A tyrosine on one strand of the target, a bacterial DUF3761 domain-containing protein, sits where the heavy and light chains of an antibody Fv converge. Every structure described here is predicted, and every binding outcome is inferred from those models without any measurement.

Target sequence: MSVAAQTPAAQPVAKQGACPSGYHSSGNYCTPSSANARFALPHVGSCPSGYHTSGAYCLASSGGAKAAIVKSGSCPSGYHTSGAYCLRN

Starting design: VH: EVQLVQSGPEVKKPGASIKVSCRASGYDFVFYGITWVRQAPGQGLEWMGWIFANQRISNSAQKFQGRVTMTTDTSTSTAYMEVRSLRSDDTAVYYCARMWGYNPGEGEFDYWGQGTLVTVSS VL: DIVMTQSPLSLPVTLGQPASISCRSSRGLPDNPYDSTLNWFQQRPGQSPRRLIHNVSKRDSGVPDRFSGSGSRTDFTLKISRVEAEDVGVYYCMQSNISSSTFGQGTKVEIK

A model of the two together, with the target as the first chain:
Amino acid sequence: MSVAAQTPAAQPVAKQGACPSGYHSSGNYCTPSSANARFALPHVGSCPSGYHTSGAYCLASSGGAKAAIVKSGSCPSGYHTSGAYCLRN
Amino acid sequence: EVQLVQSGPEVKKPGASIKVSCRASGYDFVFYGITWVRQAPGQGLEWMGWIFANQRISNSAQKFQGRVTMTTDTSTSTAYMEVRSLRSDDTAVYYCARMWGYNPGEGEFDYWGQGTLVTVSS
Amino acid sequence: DIVMTQSPLSLPVTLGQPASISCRSSRGLPDNPYDSTLNWFQQRPGQSPRRLIHNVSKRDSGVPDRFSGSGSRTDFTLKISRVEAEDVGVYYCMQSNISSSTFGQGTKVEIK
Repeated sequence: MSVAAQTPAAQPVAKQGACPSGYHSSGNYCTPSSANARFALPHVGSCPSGYHTSGAYCLASSGGAKAAIVKSGSCPSGYHTSGAYCLRN
Repeated sequence: EVQLVQSGPEVKKPGASIKVSCRASGYDFVFYGITWVRQAPGQGLEWMGWIFANQRISNSAQKFQGRVTMTTDTSTSTAYMEVRSLRSDDTAVYYCARMWGYNPGEGEFDYWGQGTLVTVSS
Repeated sequence: DIVMTQSPLSLPVTLGQPASISCRSSRGLPDNPYDSTLNWFQQRPGQSPRRLIHNVSKRDSGVPDRFSGSGSRTDFTLKISRVEAEDVGVYYCMQSNISSSTFGQGTKVEIK
């Protein structure tokens, strides 16, 4: 069973200009519009592998994208450095 | 198995602060939110706020804005909730619960911690 | 904030008989679960709350099929088709969205 290859569910993100594709504005947040929304995180550097730029966000390009987080110090166990991000092994 | 294990009961004096911990296990902590709910003795449930660590966003009920801080430590899969300037009417059991993950409509308050009794008395 | 109003607040029932709890919101709730959900919780004496029903009518795993939820917009209902002794406790509805979540006042179910 390969849990590491699953794309995380889309989550709310802070609204910074236009919401990423598949999201809609809800107050100060962008929230997923449907189950088809892909995981997004803030664009703080070159997007990690499997992600593309969508406005102020890095948006997962497919269901095969690995989990990613914005790097803050060392990456957690099970992740490796990918520029400004930690990407799941 | 998903578990949320909270810190033990505390007794505080008015004006002090309290920081309750909620340690998560059995799931990928960074991709779920943690919500905080309290229950005064003999009373109903009251929502306090939530935090999503990975997205670096949080929100709190207007009643608590300015007094409540929610944080996380992803290296230990632990969420924290701090209430400052405690009053006697802050005496309650404080719960953490898991919020929003792979399916927002599915993961809302699906797992709860055991609760932390905080007693504020002079 | 959206106010959730439960009725009744106290519900004595006879074992084996049906029970019904109403939950009314001060504003219509969106149909889209990605914006808002309506959930039901059971709190047995001395225990943490346990979710029974999510997204109006979806029963959680391990919850007996005698529990069902229904409703839309402002009017929601939790039904227990045949009350058992283990169903004693306080039941809460809750609306949840990104801006805020609010609980009803609770309905205490007791065996009479």

Numbering runs sequentially along each chain and follows no antibody scheme. Binder residues are marked heavy or light, and unmarked residues belong to the target. The tyrosine, Y29, initially contacts heavy W50, heavy I57, heavy S58 and light I98. Each candidate is built on the best design so far, called the working design, and compared with it.

## Candidate 1

Heavy N54A shortens a CDR-H2 asparagine that hydrogen-bonds to the A68 backbone and rests against I69. The predicted binding verdict is an improvement, and the substitution is carried forward. The alanine contacts F39 and I69 and forms a main-chain hydrogen bond with V70. Neighbouring heavy Q55 gains F39, L41 and P42, although light I98 loses Y29 and T31. A smaller side chain probably lets the loop settle closer to this hydrophobic surface.

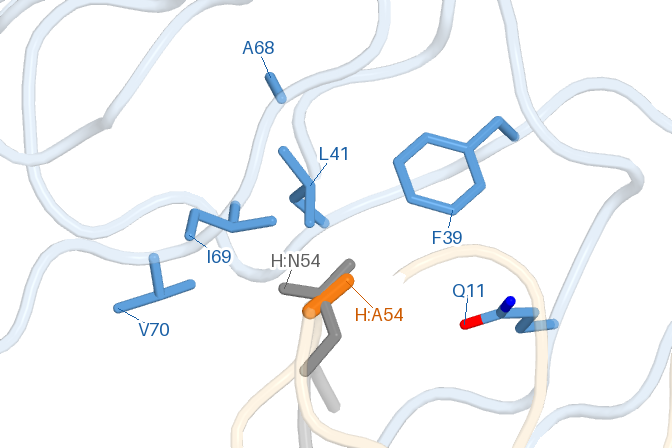
Heavy N54A is shown with the old side chain in gray, the new one in orange, and target residues including F39, A68, I69 and V70 in blue. Only one of the repeated predictions is pictured each time, with dashes for its possible hydrogen bonds; some don't hold up in repeat predictions, and the text doesn't count them.

## Candidate 2

Heavy N103D adds a negative charge at a CDR-H3 position with no persistent target contact. Introducing it leaves predicted affinity essentially unchanged, and it is not kept. The aspartate also finds no partner, which likely explains the indifference.

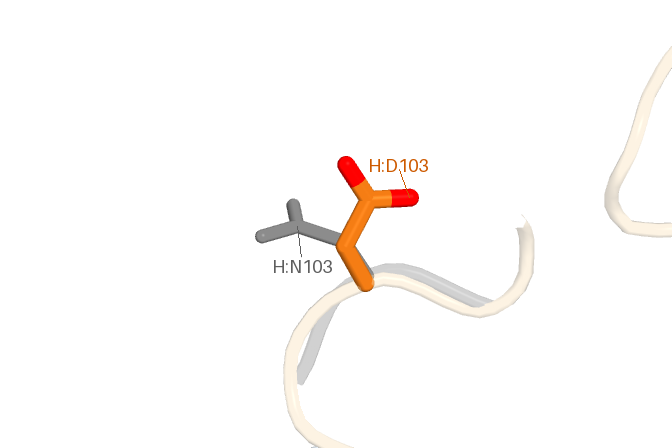
Heavy N103D is shown with no target residue near enough to draw.

## Candidate 3

Heavy I57L + light S99L alters a CDR-H2 isoleucine lying against V13, A14 and Y29, and a CDR-L3 serine that grazes S26, G27 and Y29. Carrying both, the binder forms a stronger predicted interaction than the working design, and the pair is adopted. Heavy L57 adds P12, light L99 makes fuller contact with S26, G27 and Y29, and heavy Q55 loses L41. Better nonpolar coverage around Y29 is a plausible cause, but neither substitution can be credited alone.

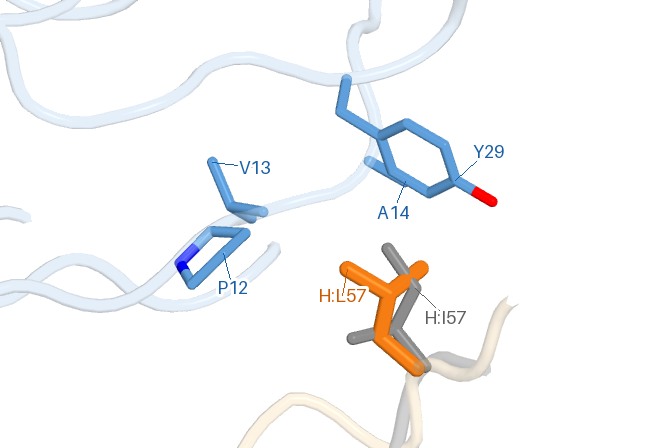
Heavy I57L is shown beside target P12, V13, A14 and Y29.

## Candidate 4

Heavy A54I enlarges the alanine that touches F39 and I69 and pairs with the V70 backbone. Against the target, this variant is predicted to perform worse than the working design, so alanine stays. Isoleucine additionally reaches A67 and A68 but gives up the V70 hydrogen bond. Heavy R56 bonds to that backbone instead, and heavy V30 loses I69. The branched side chain appears to prop the loop out of its close fit.

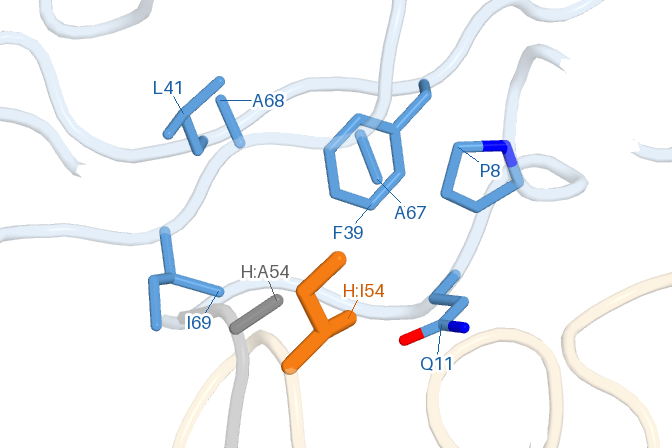
Heavy A54I is shown among target residues including F39, A67, A68 and I69.

## Candidate 5

Heavy F31E replaces a CDR-H1 phenylalanine that contacts T7, P8 and A67 and hydrogen-bonds to Q11 through its backbone. The result is no clear shift in predicted binding, and the substitution is set aside. Glutamate retains P8 and the Q11 bond, suggesting that the ring is dispensable. Heavy A54 loses its contacts, perhaps offset by heavy Q55 reaching P12 and heavy R56 bonding to the V70 backbone.

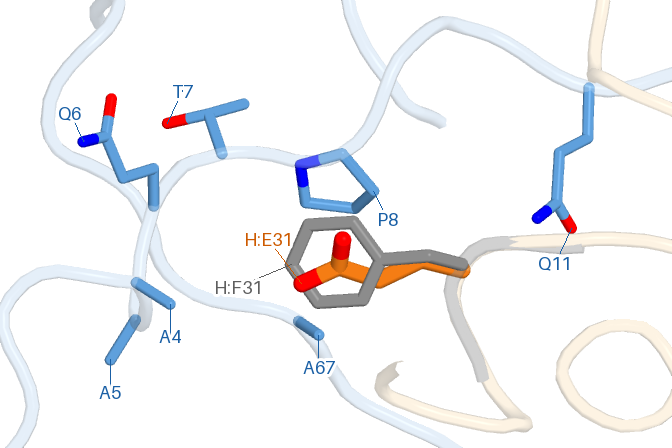
Heavy F31E is shown with target residues including T7, P8, Q11 and A67.

## Candidate 6

Heavy Y32L + heavy W50F changes a CDR-H1 tyrosine that brushes Q11 and a CDR-H2 tryptophan set against Y29. The computed verdict is weaker binding, and neither is kept. Both replacements preserve those contacts, but the backbone hydrogen bonds from heavy V30 to Q11 and heavy S58 to Y29 disappear, and heavy F31 loses T7. One or both of the larger aromatics may support the shape of the loops.

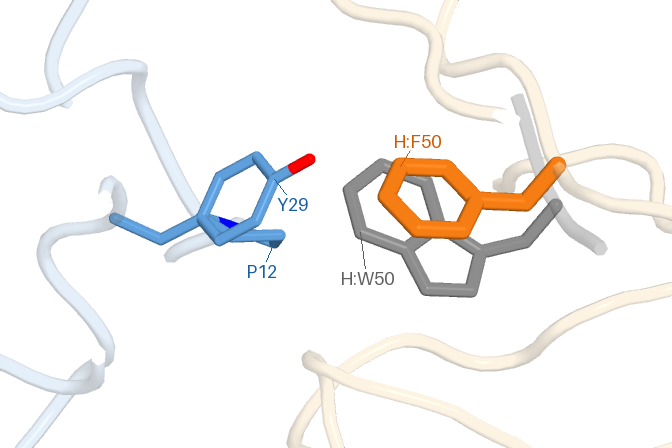
Heavy W50F is shown beside target P12 and Y29.

## Candidate 7

Heavy N59D places an acid where a CDR-H2 asparagine touches and hydrogen-bonds to Y29. Introducing it leaves expected affinity about the same, so the working design stands. Aspartate, similar in shape, maintains both interactions. Changes elsewhere may cancel out: heavy Q55 regains L41 and light L99 reaches T31, for example, while heavy S58 and light D35 lose their hydrogen bonds to Y29 and H24, respectively.

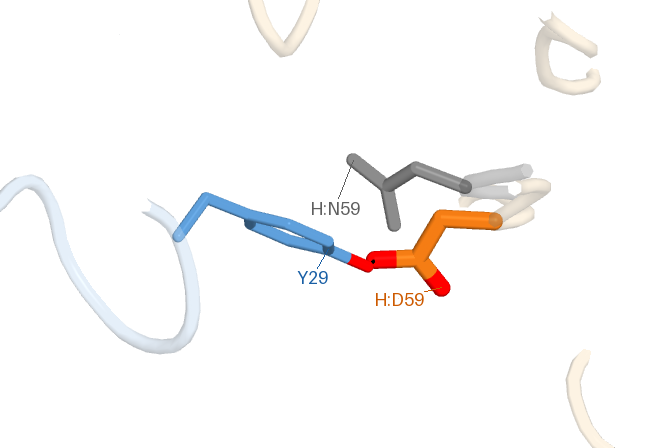
Heavy N59D is shown beside target Y29.

## Candidate 8

Light Y34F removes the hydroxyl from a CDR-L1 tyrosine that lies along P32, S33, S34 and A35 and hydrogen-bonds to the A35 backbone. With this substitution, the modelled interaction roughly matches that of the working design, which is retained. Phenylalanine covers the same stretch without the hydrogen bond, so the ring seems to matter more than the hydroxyl.

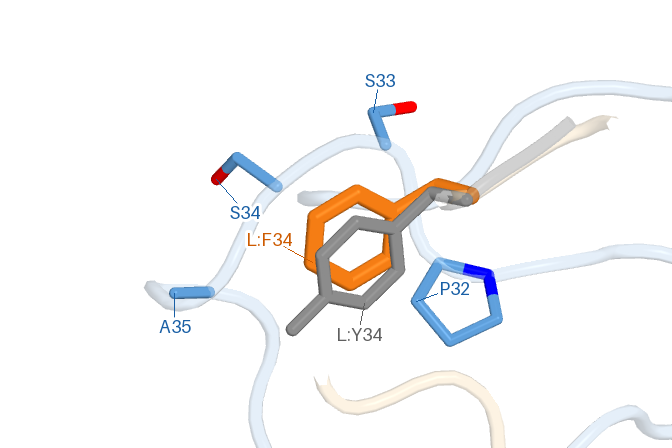
Light Y34F is shown along target P32, S33, S34 and A35.

## Candidate 9

Heavy L57F + light Y34Q replaces the leucine contacting P12, V13, A14 and Y29, and the tyrosine spanning P32 to A35. This variant is predicted to perform far worse than the working design and is dropped. Heavy F57 loses P12, and adjacent heavy S58 loses its bond to Y29. Light Q34 keeps the A35 hydrogen bond but otherwise meets only S34. Crowding near Y29, loss of the light-chain ring, or both could be responsible.

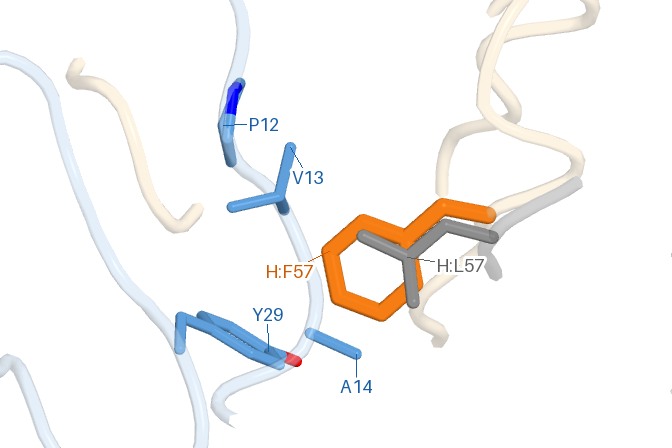
Heavy L57F is shown beside target P12, V13, A14 and Y29.

## Candidate 10

Heavy L57V shortens the same leucine, which lies against P12, V13, A14 and Y29. The result is an improvement in predicted binding, and valine enters the working design. It touches only A14 and Y29, but heavy W50 now reaches P12 and heavy Q55 recovers L41. A compact residue here probably lets its neighbours fit better, outweighing the contacts it surrenders.

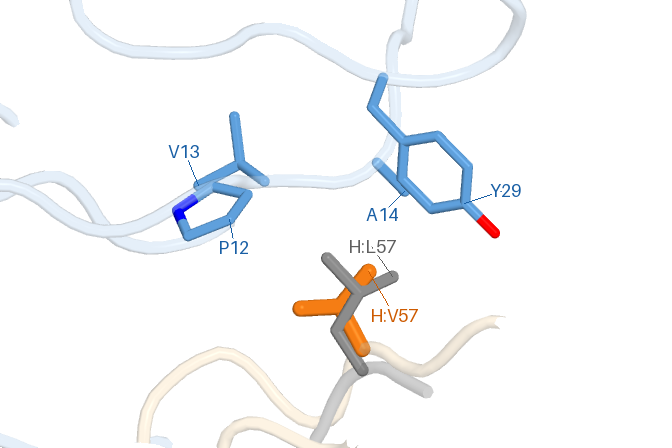
Heavy L57V is shown beside target P12, V13, A14 and Y29.

## Candidate 11

Heavy Q55I + light N32Q changes two amides. The CDR-H2 glutamine hydrogen-bonds to Q11 and the A40 backbone amid V13, F39, L41 and P42, whereas the CDR-L1 asparagine only skims S33. The modelled verdict is much weaker binding, and the pair is discarded. Heavy I55 keeps several nonpolar contacts but cannot make those hydrogen bonds, heavy A54 loses its V70 bond, and light Q32 has no regular partner. Loss of the glutamine's polar anchoring is the likelier cause, though it is not tested alone.

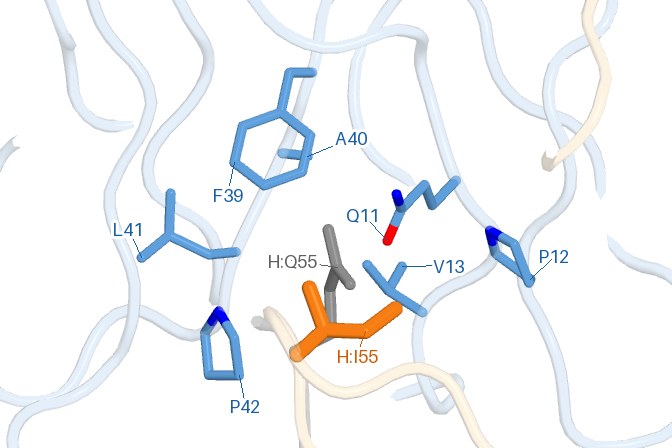
Heavy Q55I is shown among target residues including Q11, V13, F39, A40 and L41.

## Candidate 12

Heavy S58V + light Y34D alters a CDR-H2 serine whose backbone bonds to Y29, and the tyrosine covering P32 to A35. Introducing the pair sharply decreases predicted affinity, and it is not kept. Heavy V58 preserves the backbone bond, but light D34 disengages, and heavy Y102 picks up S34 and A35. Hydrogen bonds from heavy V30 and heavy A54 also vanish. A short, charged side chain is probably a poor substitute for the ring, although the valine may contribute.

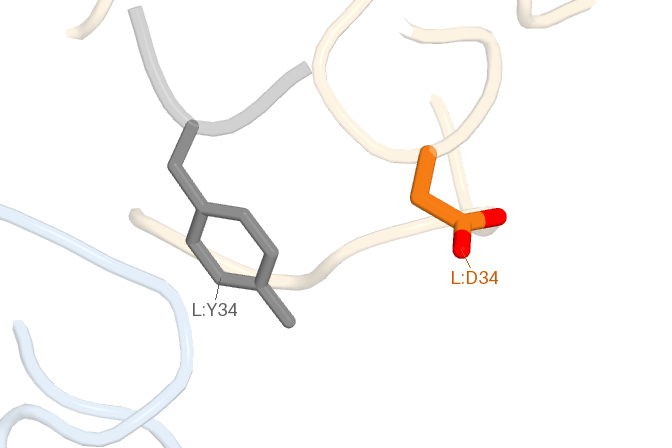
Light Y34D is shown with the old binder laid onto the new pose and no target residue near enough to draw.

## Candidate 13

Heavy Y102Q replaces a CDR-H3 tyrosine in marginal contact with A9. Carrying it, the binder forms a predicted interaction comparable to that of the working design, which remains in place. Glutamine is just as peripheral, suggesting that this position contributes little. Light D35 loses its bond to H24 without evident cost.

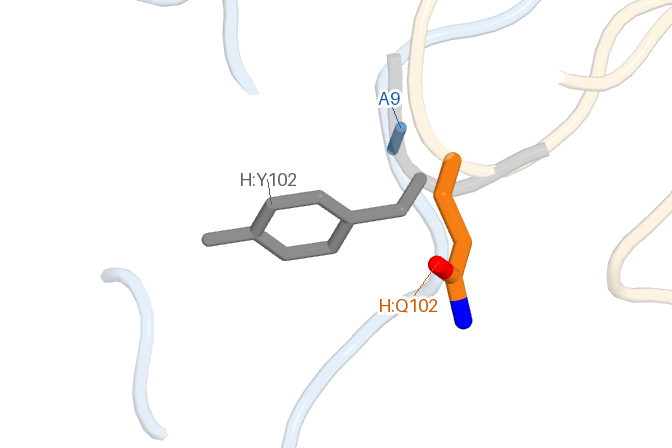
Heavy Y102Q is shown beside target A9.

## Candidate 14

Heavy D28Y + heavy Y102H changes a CDR-H1 aspartate that forms a salt bridge with R88 and a hydrogen bond with Y79, along with the tyrosine near A9. The variant performs on par with the working design in the prediction and is not adopted. Heavy Y28 makes no lasting contact, heavy H102 still grazes A9, and framework residue heavy S75 gains P76. The salt bridge appears dispensable, possibly because water competes well for such charges.

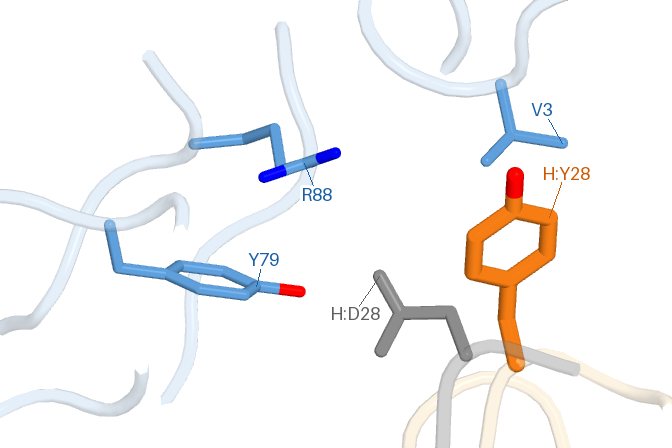
Heavy D28Y is shown with target V3, Y79 and R88.

## Candidate 15

Heavy Y32L + light Y34K replaces the heavy-chain tyrosine at the edge of Q11 and the light-chain tyrosine along P32 to A35. The result is a decline in predicted binding, so both tyrosines stay. Heavy L32 still brushes Q11, while light K34 contacts only S33, bonding to its backbone. Reduced coverage may explain the decline, but heavy Y32L also appears in candidate 6 and could carry its own cost.

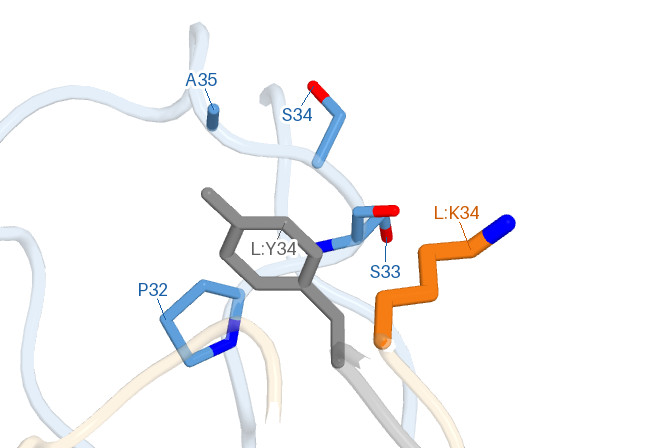
Light Y34K is shown along target P32, S33, S34 and A35.

## Candidate 16

Heavy D28S + light I98N replaces the aspartate engaging Y79 and R88, and a CDR-L3 isoleucine resting against P12 and Y29. The predicted verdict is a large loss of binding, and the pair is rejected. Heavy S28 loses both partners, and light N98 touches only T31. Hydrogen bonds from heavy V30 to Q11 and light D35 to H24 also go. Because candidate 14 tolerates removal of the aspartate, suspicion falls mainly on the lost hydrophobic contact at light 98.

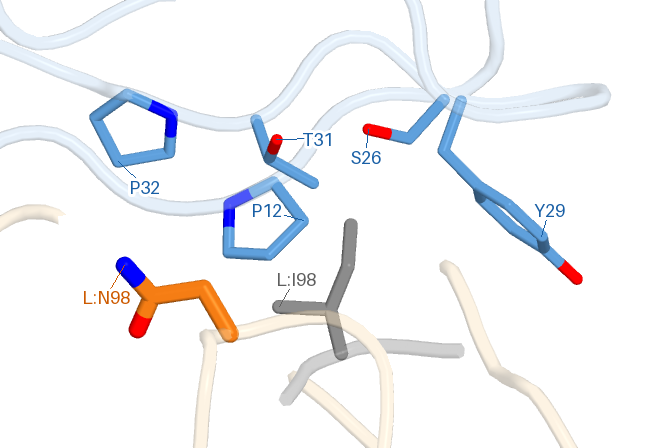
Light I98N is shown with target residues including P12, Y29 and T31.

## Candidate 17

Light Y34F is now made in the design containing heavy V57, where the tyrosine lies along P32 to A35 without the A35 hydrogen bond. Introducing it leaves predicted affinity about unchanged, and it is not carried forward. Phenylalanine keeps the same contacts, though heavy W50 loses P12. The hydroxyl again seems optional.

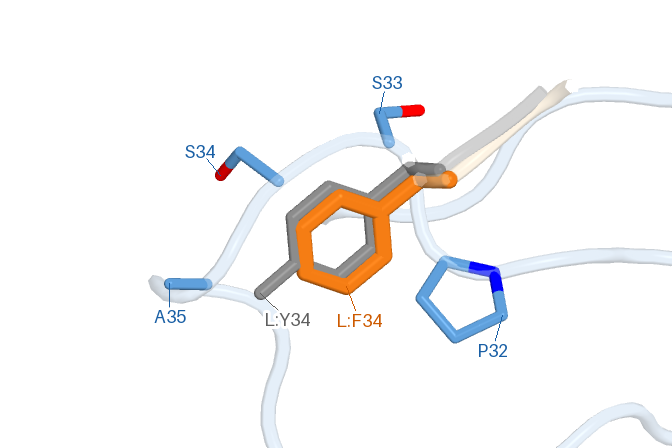
Light Y34F is shown beside target P32, S33, S34 and A35.

## The final design

The best design overall is candidate 10, which carries heavy N54A + heavy I57V + light S99L relative to the starting design. It is predicted to bind far better than the start, and its interface is modelled with confidence.

Final sequence: VH: EVQLVQSGPEVKKPGASIKVSCRASGYDFVFYGITWVRQAPGQGLEWMGWIFAAQRVSNSAQKFQGRVTMTTDTSTSTAYMEVRSLRSDDTAVYYCARMWGYNPGEGEFDYWGQGTLVTVSS VL: DIVMTQSPLSLPVTLGQPASISCRSSRGLPDNPYDSTLNWFQQRPGQSPRRLIHNVSKRDSGVPDRFSGSGSRTDFTLKISRVEAEDVGVYYCMQSNILSSTFGQGTKVEIK

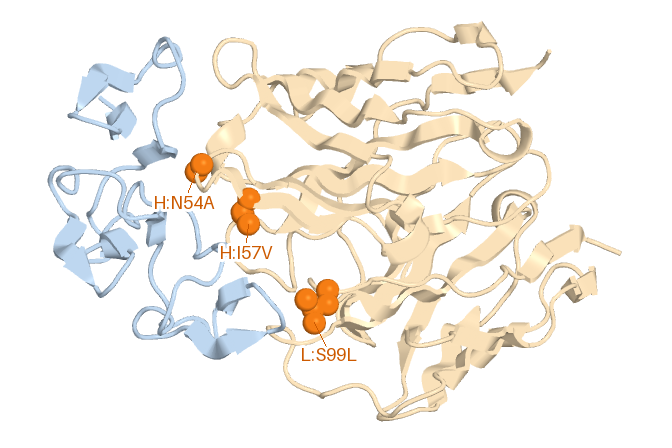
The whole final complex is shown with the target in pale blue, the binder in pale orange and the side chains that differ from the start as orange spheres.

## What the target wants from a binder

The predictions favor a close-fitting CDR-H2. Alanine suits heavy 54, where the backbone can pair with V70, and compact, hydrophobic valine suits heavy 57 beside A14 and Y29. Evidence from paired substitutions, which is less certain, supports a hydrogen-bonding glutamine at heavy 55 for Q11 and A40. It also supports a nonpolar surround for Y29 made of heavy W50, light I98 and light L99. At light 34, either tyrosine or phenylalanine supplies a ring to cover P32 to A35.

The models argue against bulk at heavy 54. They also caution against phenylalanine at heavy 57, isoleucine at heavy 55, asparagine at light 98, and non-aromatic polar or charged residues at light 34, although each is seen only alongside another substitution. The same qualified warning applies to heavy Y32L and heavy W50F. Heavy 28, 31, 59, 102 and 103 tolerate the replacements tried without predicted benefit, and no added charge improves the modelled binding.